Mutating a minibinder against a bacterial DUF1493 protein

The target was a bacterial protein of the DUF1493 family, or possibly one domain of it.

Target sequence: MDIDATVHGLIEKHFWKMDNDTSLSDGDHVVLPEDMNSFLNDYSESLNVYIESFNFRRYFPNTGIWVLPNAILPEYLKTDHHKPEPLTVQMFIESAKAGRWLYD

The binder was an 84-residue minibinder with two helices joined by a loop.

Starting binder sequence: MSEEERRRRAEEARAHIALAKGKAYREAFMIIAAFPGIVDPEDLLEYLMARHAGKIEAYMSEEEAEEFREELRAFIEALMRALQ

This is the structural model for those sequences.
């Protein structure tokens, strides 16, 4: 099994084609958090990666029904949002080679 | 690339587009319904286009993206009229 090719195939299956240094959590085109859950399940099963240490809130901290996007709120309703940590395709490749999530 | 692979990739692209559009419409409805009279329609449109920009840029032509933008704008405006 070519791990690099398999990870890229899963990325394109769930999202779109990305380079190794592209972040799913910040930058120009971030992924939707709900799509991330589907990807994580597929990734763990397809590559036999132990992901129970994956900290979803570290990379997608501004999600959920209680956190409204400041971009569409009037100024008096805006809140301080947390900065997501970068989550790159390379991190998934390296964790798959190790058999477990490496970045928590 | 074989003809079968080309057809399969086209079908996958169409599926990504359909999912992105469906989510954008659902999100517009949920946001407008949750915050009636609060959200500016142009701000919501820009937010939804930015939120789905990855799939839009990857799977839609510029013409298709502009058509979707106008369809979404029309939906937002109609929905705000109906719910407010």
């Amino acid at each position: 099994m070519d791990i690099d090719a398999t990870v890229h195939g899963l990325i394109e299956k769930h999202f779109w084609k990305m380079d190794n240094d592209t972040s799913l959590s910040d930058g120009d085109h971030v992924v939707l958090p709900e799509d991330m859950n589907s990807f994580l399940n597929d990734y763990s099963e397809s590559l036999n990666v132990y992901i129970e240490s994956f900290n979803f809130r570290r990379y997608f901290p501004n999600t959920g029904i209680w956190v409204l996007p400041n971009a569409i709120l009037p100024e008096y309703l805006k809140t301080d949002h947390h900065k997501p940590e970068p989550l790159t395709v390379q991190m998934f490749i390296e964790s798959a080679k190790a058999g477990r999530w490496l970045y928590d | 690339m074989s003809e079968e692979e080309r057809r399969r990739r086209a079908e996958e692209a169409r599926a990504h587009i359909a999912l992105a559009k469906g989510k954008a419409y659902r999100e517009a409805f949920m946001i407008i319904a949750a915050f009636p009279g609060i959200v500016d329609p142009e701000d919501l449109l820009e937010y939804l286009m930015a939120r789905h920009a990855g799939k839009i840029e990857a799977y839609m032509s510029e013409e298709e993206a502009e058509e979707f933008r106008e369809e979404l704008r029309a939906f937002i405006e109609a929905l705000m009229r109906a719910l407010q």

The site on the target was largely made of loops, including F15 and W16, the stretch from D28 to L32, and a hydrophobic run from V67 to P74. Helices contributed H14, P33, L77 and the acidic pair E34 and D35. Nothing was assayed: all the structures and binding effects here are computed predictions. Each step mutated the working design, meaning the best binder found up to then.

Step 1. I'd call Y47→I with G54→T a heavy loser for predicted binding. Both sites lay in the binder's second helix, where Y47 had rested against the target's P69 and I72, and G54 had grazed its W16 and H29. The variant could not be placed reliably on the target. Losing the ring's reach or crowding the glycine's space could each have been responsible.

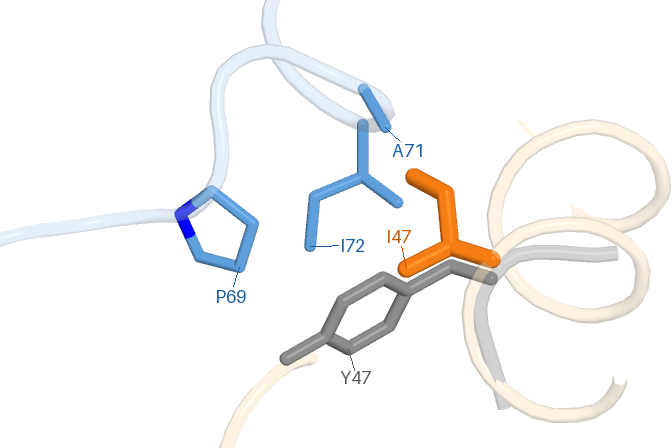
Y47→I beside target P69, A71 and I72, with the variant laid onto the earlier pose, the old side chain gray, the new one orange and target residues blue. These views use one predicted model apiece and draw its polar contacts as dashes; the text counts only contacts that most of the models share.

Step 2. Against the working design, A58→M was predicted to make a much poorer binder. The alanine, in the second helix, had sat against the target's W16, and with methionine no dependable binding mode emerged. I infer that the tryptophan left room for a methyl group but not for a long side chain.

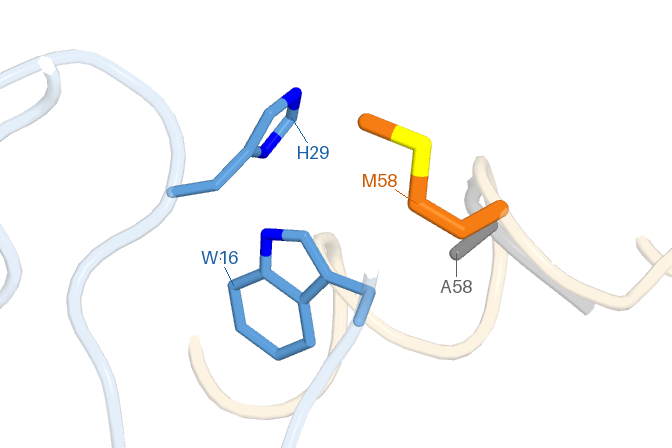
A58→M with target W16 and H29.

Step 3. After R9→Y and D43→W, the binder was expected to bind far more loosely. In the first helix, R9 gave up a salt bridge to the target's E12, and tyrosine found no lasting partner. In the second, W43 lay on the target's P69 and I72, where aspartate had only skimmed A71 and I72. But the binder's Y47 lost I72, so the tryptophan may simply have displaced existing packing.

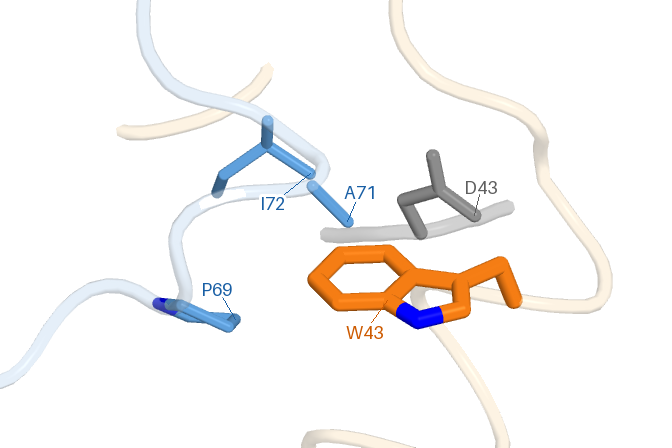
D43→W with target P69, A71 and I72.

Step 4. Next came I31→F with Y47→I, and the computed verdict was a large loss. In the first helix, I31 had lacked a steady contact, whereas F31 reached the target's L68. The pose shifted, however: the binder's F35 came off L68, and I47 only brushed L68 and P69 where tyrosine had covered P69 and I72. Both I47 variants had now fared badly, which cast suspicion on it, though neither tested it alone.

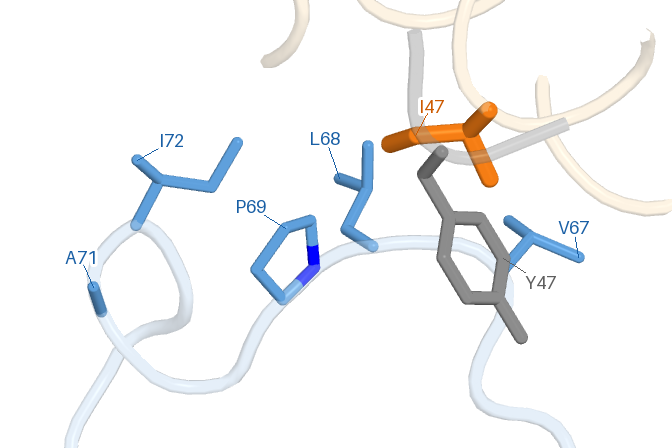
Y47→I with target V67, L68, P69, A71 and I72.

Step 5. I'd count R9→W with E27→M, both in the first helix, as a major setback for predicted binding. E27 had sat close to the target's E34, so removing its charge should have eased a repulsion, while replacing R9 removed the partner for target E12. No credible pose remained, and the two effects could not be separated.

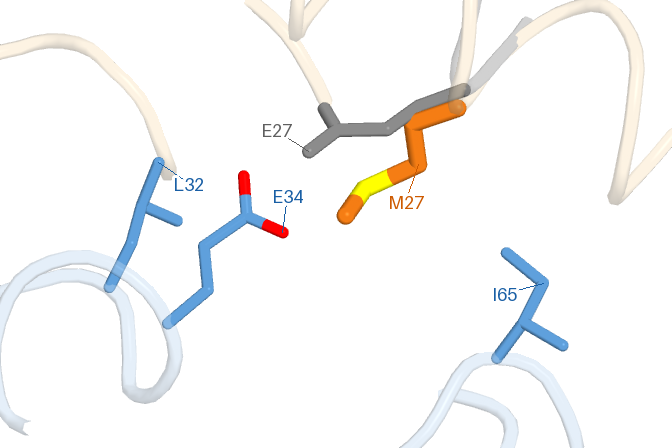
E27→M with target L32, E34 and I65.

Step 6. Compared with the working design, L44→Y with E57→Y gave a much weaker binder in the prediction. Along the second helix, L44 had just reached the target's I72, and E57 had leaned on and hydrogen-bonded to its H29. The variant had no well-defined placement, perhaps because one or both rings were too bulky.

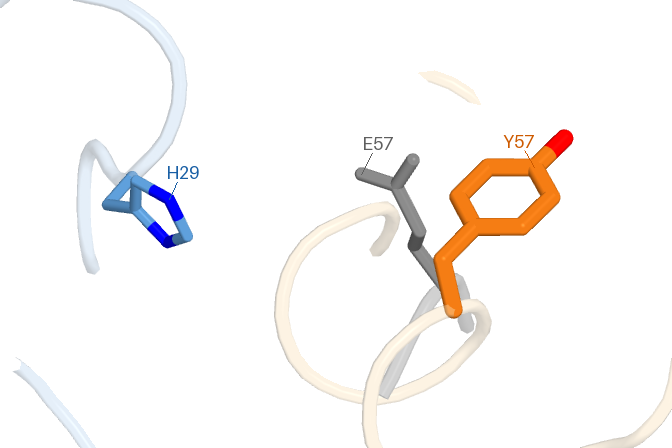
E57→Y with target H29.

Step 7. With F35→I, the binder was expected to hold on more loosely. This residue in the connecting loop contacted the target's L68 both before and after. Since the partner was unchanged, my best guess is that a flat ring covered the leucine better than a smaller, branched side chain.

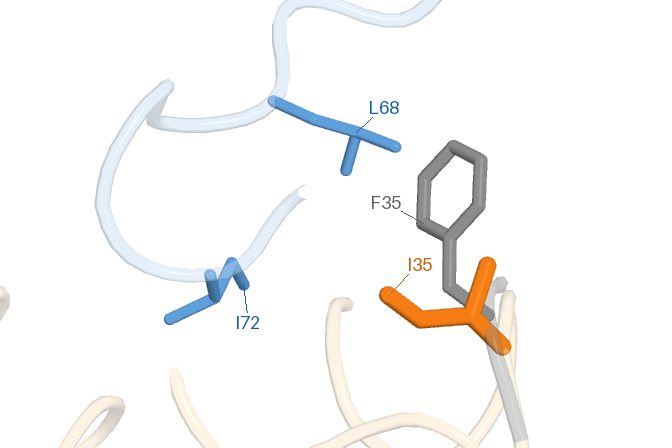
F35→I with target L68 and I72.

Step 8. E57→M was tried alone and came out as a predicted loss. The glutamate's hydrogen bond and packing with the target's H29 both disappeared, and methionine made no consistent contact in return. That might have been the cause, although a surface glutamate can also help through its charge or by stabilizing its own helix.

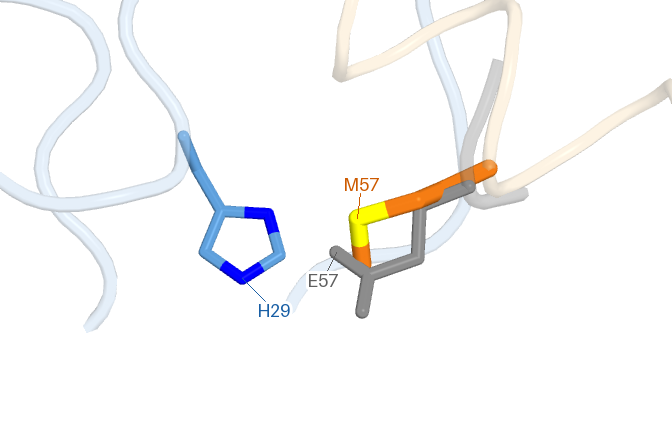
E57→M with target H29.

Step 9. I'd call G54→P about neutral for predicted binding, and it was not kept. Proline pressed against the target's W16, which glycine had hardly touched, while the binder's E57 lost its hold on target H29. The new packing may have offset that loss, or the strain proline usually puts on a helix.

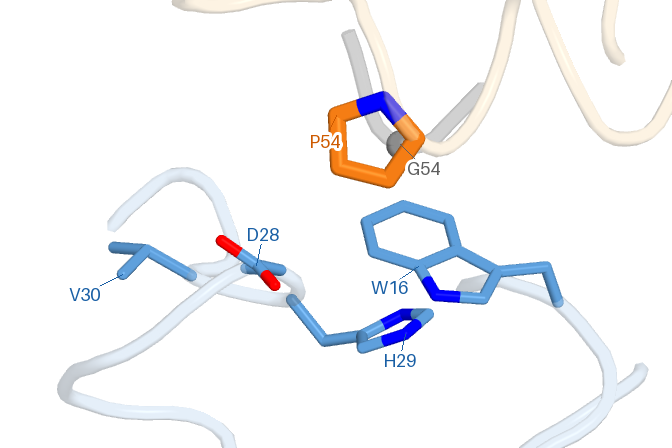
G54→P with target W16, D28, H29 and V30.

Step 10. Against the working design, A53→H was predicted to make a better binder, and it was carried forward. At this second-helix position, a faint contact with the target's H29 became a faint one with its D28. Histidine can pair favorably with a carboxylate, but so light a touch does not really explain the gain. The binder's E57 again let go of H29, so that contact was evidently dispensable and probably not the whole story in step 8.

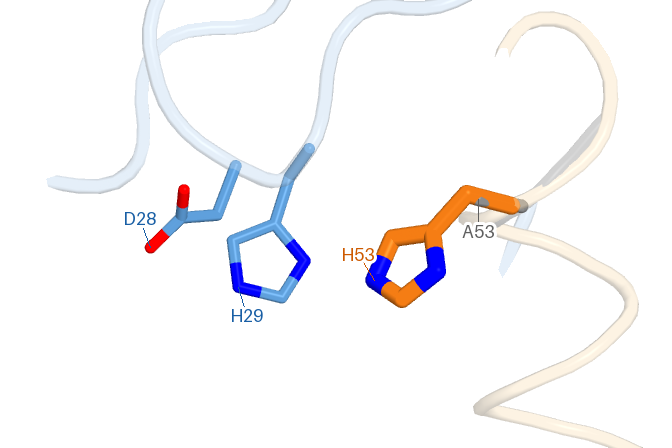
A53→H with target D28 and H29.

Step 11. After H16→R and G54→P, binding was expected to be far weaker, with no trustworthy pose. From the first helix, H16 had hydrogen-bonded to the backbone of target E12 and K13 and nestled against H14 and F15, a fit that a long arginine might not reproduce. Proline had been tolerated in step 9, which points toward the arginine, although the neighboring H53 was new since then.

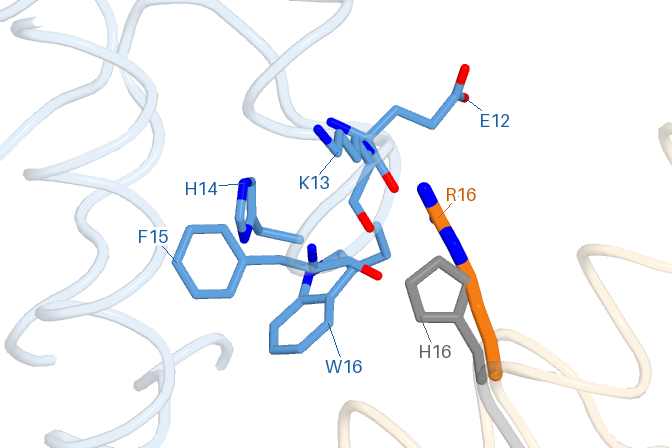
H16→R with target E12, K13, H14, F15 and W16, the variant laid onto the earlier pose.

Step 12. For K23→N with Y59→M, the computed verdict was a large loss. K23, in the first helix, had formed a salt bridge with the target's D35. Y59, in the second, had lain on target W16 and hydrogen-bonded to the backbone of F15. Asparagine lacks the charge, methionine lacks the ring and hydroxyl, and the variant found no convincing position on the target.

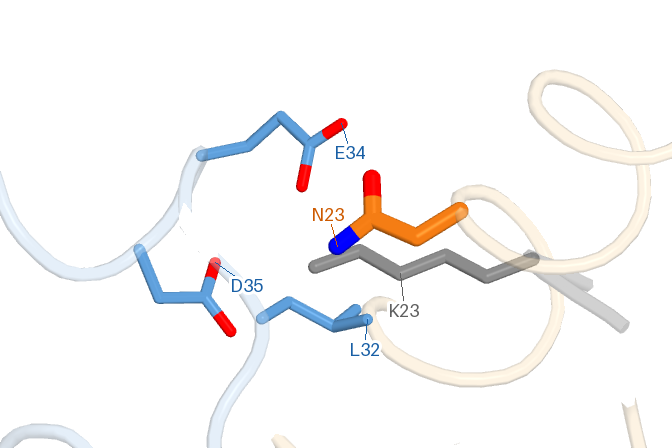
K23→N with target L32, E34 and D35.

Step 13. I'd rate I31→G with Y59→H much worse for predicted binding, and its placement was again uncertain. I31 had by now settled against the target's I72, and glycine would remove that packing and could loosen the helix. Histidine kept a ring at 59 but may have been too short to bond to the backbone of target F15. Either change could have done the damage.

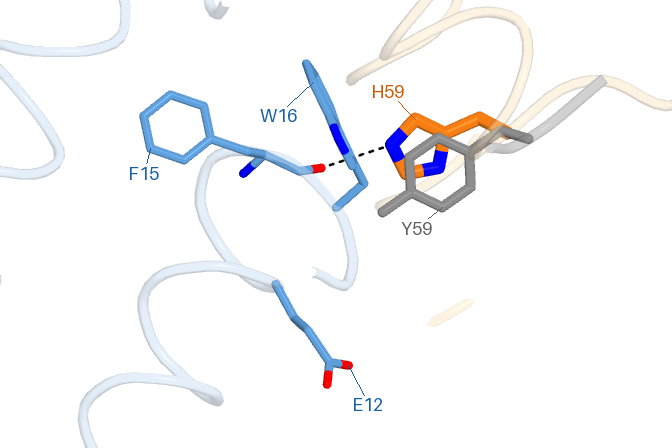
Y59→H with target E12, F15 and W16.

Step 14. Relative to the working design, E27→L with L44→M left a poorer binder in the prediction. L27 escaped the like charge of target E34 but made no stable contact, and position 44 went from grazing target I72 to grazing V67. The pose moved, so that the binder's Y47 traded I72 for I65 and W66 while its F35 picked up I72. Any electrostatic relief apparently failed to pay for the rearrangement.

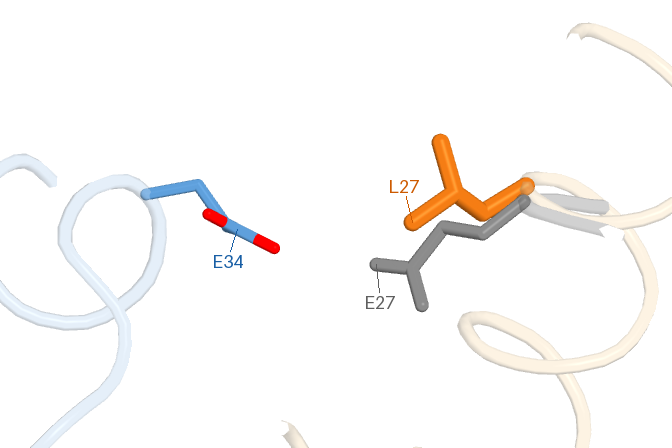
E27→L with target E34.

Step 15. With K55→M, the binder was expected to bind much more loosely. Both side chains lay against the target's W16 from the second helix, and the binder's H52 even gained a contact with target L32, so the contacts do not account for the drop. Possibly this spot near the acidic D35 needed a polar tip, which methionine lacks.

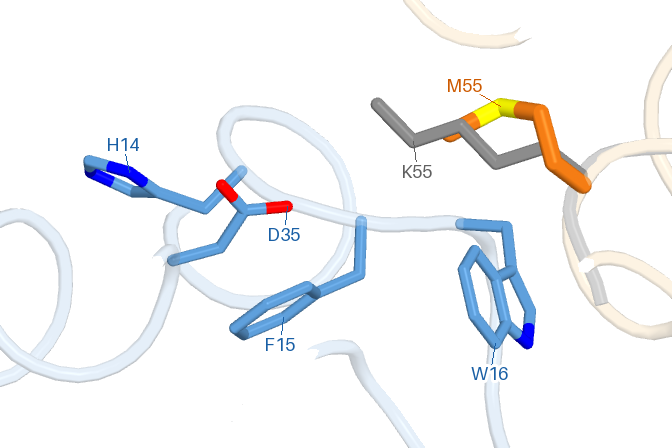
K55→M with target H14, F15, W16 and D35.

Step 16. Then came I31→L with F35→W, for a large predicted loss. L31 kept the contact with target I72, and W35 spread from L68 onto L73 and L77. Far along the interface, though, the binder's H16 came away from target H14. Wider hydrophobic coverage at one end may have disturbed the seating at the other.

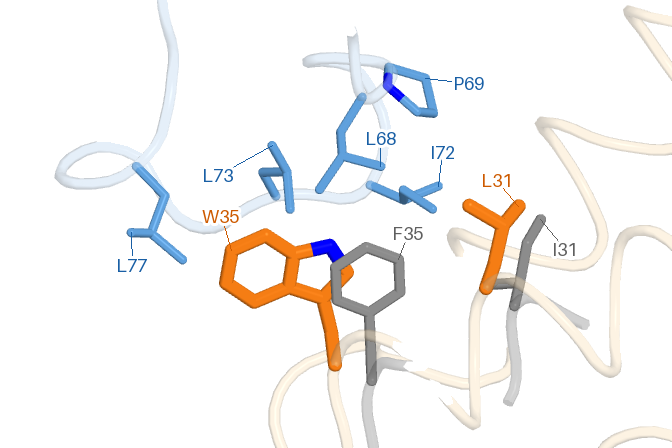
F35→W and I31→L with target L68, P69, I72, L73 and L77.

Step 17. I'd call K23→S with P41→I a heavy loser for predicted binding. Serine gave up the salt bridge to target D35 and only skimmed L32 and E34. Position 41, in the second helix, had no steady target contact either way. The binder's F35 gained target L73 and L77, and its E27 moved clear of E34, but neither compensated. Serine may have been too small, or losing the proline may have altered the binder's fold.

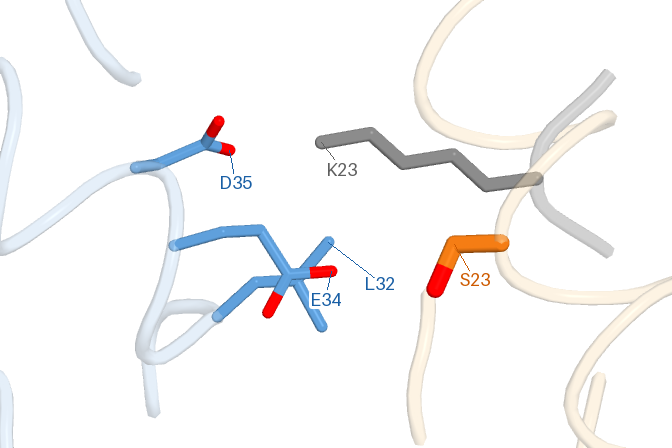
K23→S with target L32, E34 and D35.

Step 18. Against the working design, K23→Y with K55→Y was predicted to make a better binder, and both were kept. Y23 exchanged the salt bridge to target D35 for packing along L32, P33 and E34, plus a hydrogen bond to E34. Y55 retained target W16, added V31, L32 and D35, and hydrogen-bonded to D35 and the L32 backbone. As the pose shifted, the binder's H16 left target E12, K13 and H14 to bond with D35, and its L19 settled on L32 and E34. Tyrosine offers both a broad face and a polar tip, a combination that asparagine, serine and methionine had lacked at these positions. That plausibly suited this partly hydrophobic, partly acidic patch, though the credit belongs to the pair.

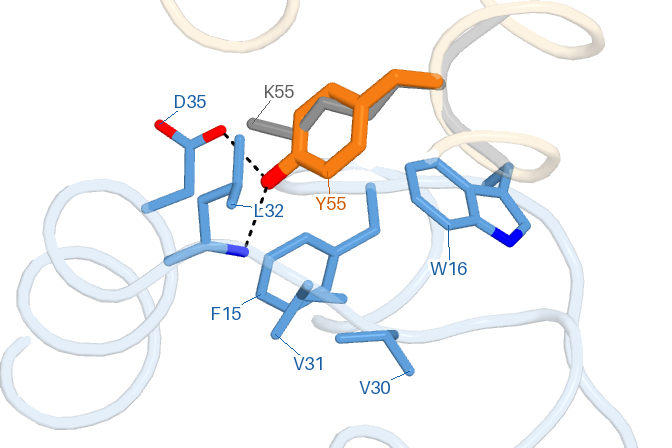
K55→Y with target F15, W16, V30, V31, L32 and D35, the old binder laid onto the new pose.

Step 19. After Y47→F and R51→M, both in the second helix, the binder was expected to bind far more loosely. Y47 had covered target P69 and I72, and R51 had lightly touched V30, but neither replacement held a contact. The pose shifted, pulling the binder's I38 off target P74 and its H53 off D28. The tyrosine hydroxyl or the arginine charge may have helped set the orientation, but the contacts do not show how.

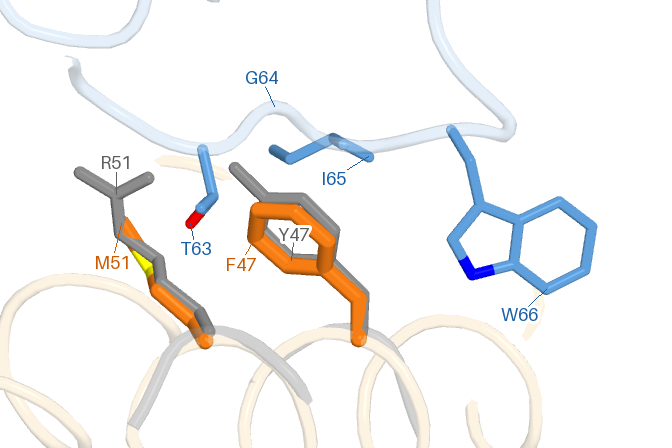
Y47→F and R51→M with target T63, G64, I65 and W66, the old binder laid onto the new pose.

The best design overall was that of step 18, carrying K23→Y, A53→H and K55→Y. It was predicted to bind far better than the starting design, with a confidently modelled interface.

Final binder sequence: MSEEERRRRAEEARAHIALAKGYAYREAFMIIAAFPGIVDPEDLLEYLMARHHGYIEAYMSEEEAEEFREELRAFIEALMRALQ

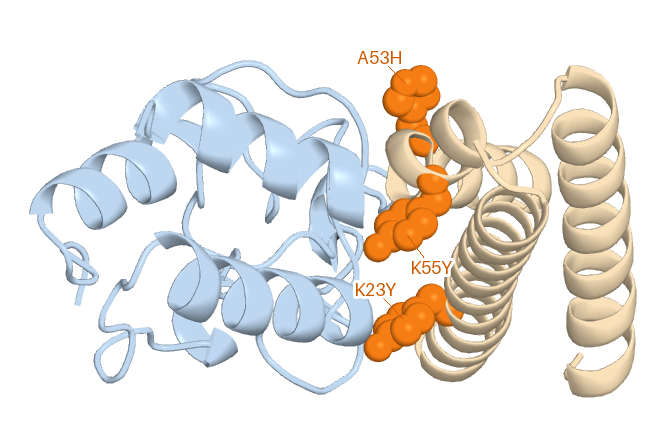
The final complex, with the target pale blue, the binder pale orange and side chains that differ from the start as orange spheres.

For this target, the predictions favor a binder that covers two patches. Around the target's W16 and V31 to D35, they favor tyrosines at binder positions 23 and 55, whose rings pack while their hydroxyls can bond, supported by H16 and L19. A small A58 and an aromatic Y59 completed the cover of W16, and histidine was preferred to alanine at 53, beside target D28. On the target's hydrophobic stretch from L68 to L77, the favored arrangement centered on the binder's F35 and Y47, with I31, I38, V39, D43 and L44 around them.

The predictions argue against a long side chain at 58, isoleucine at 35, and methionine at 55 or 57. Replacing H16, Y47 or Y59 also went badly, although always alongside another mutation. Extra hydrophobic contact was not enough by itself, and it was repeatedly disfavored when it came at the cost of packing elsewhere.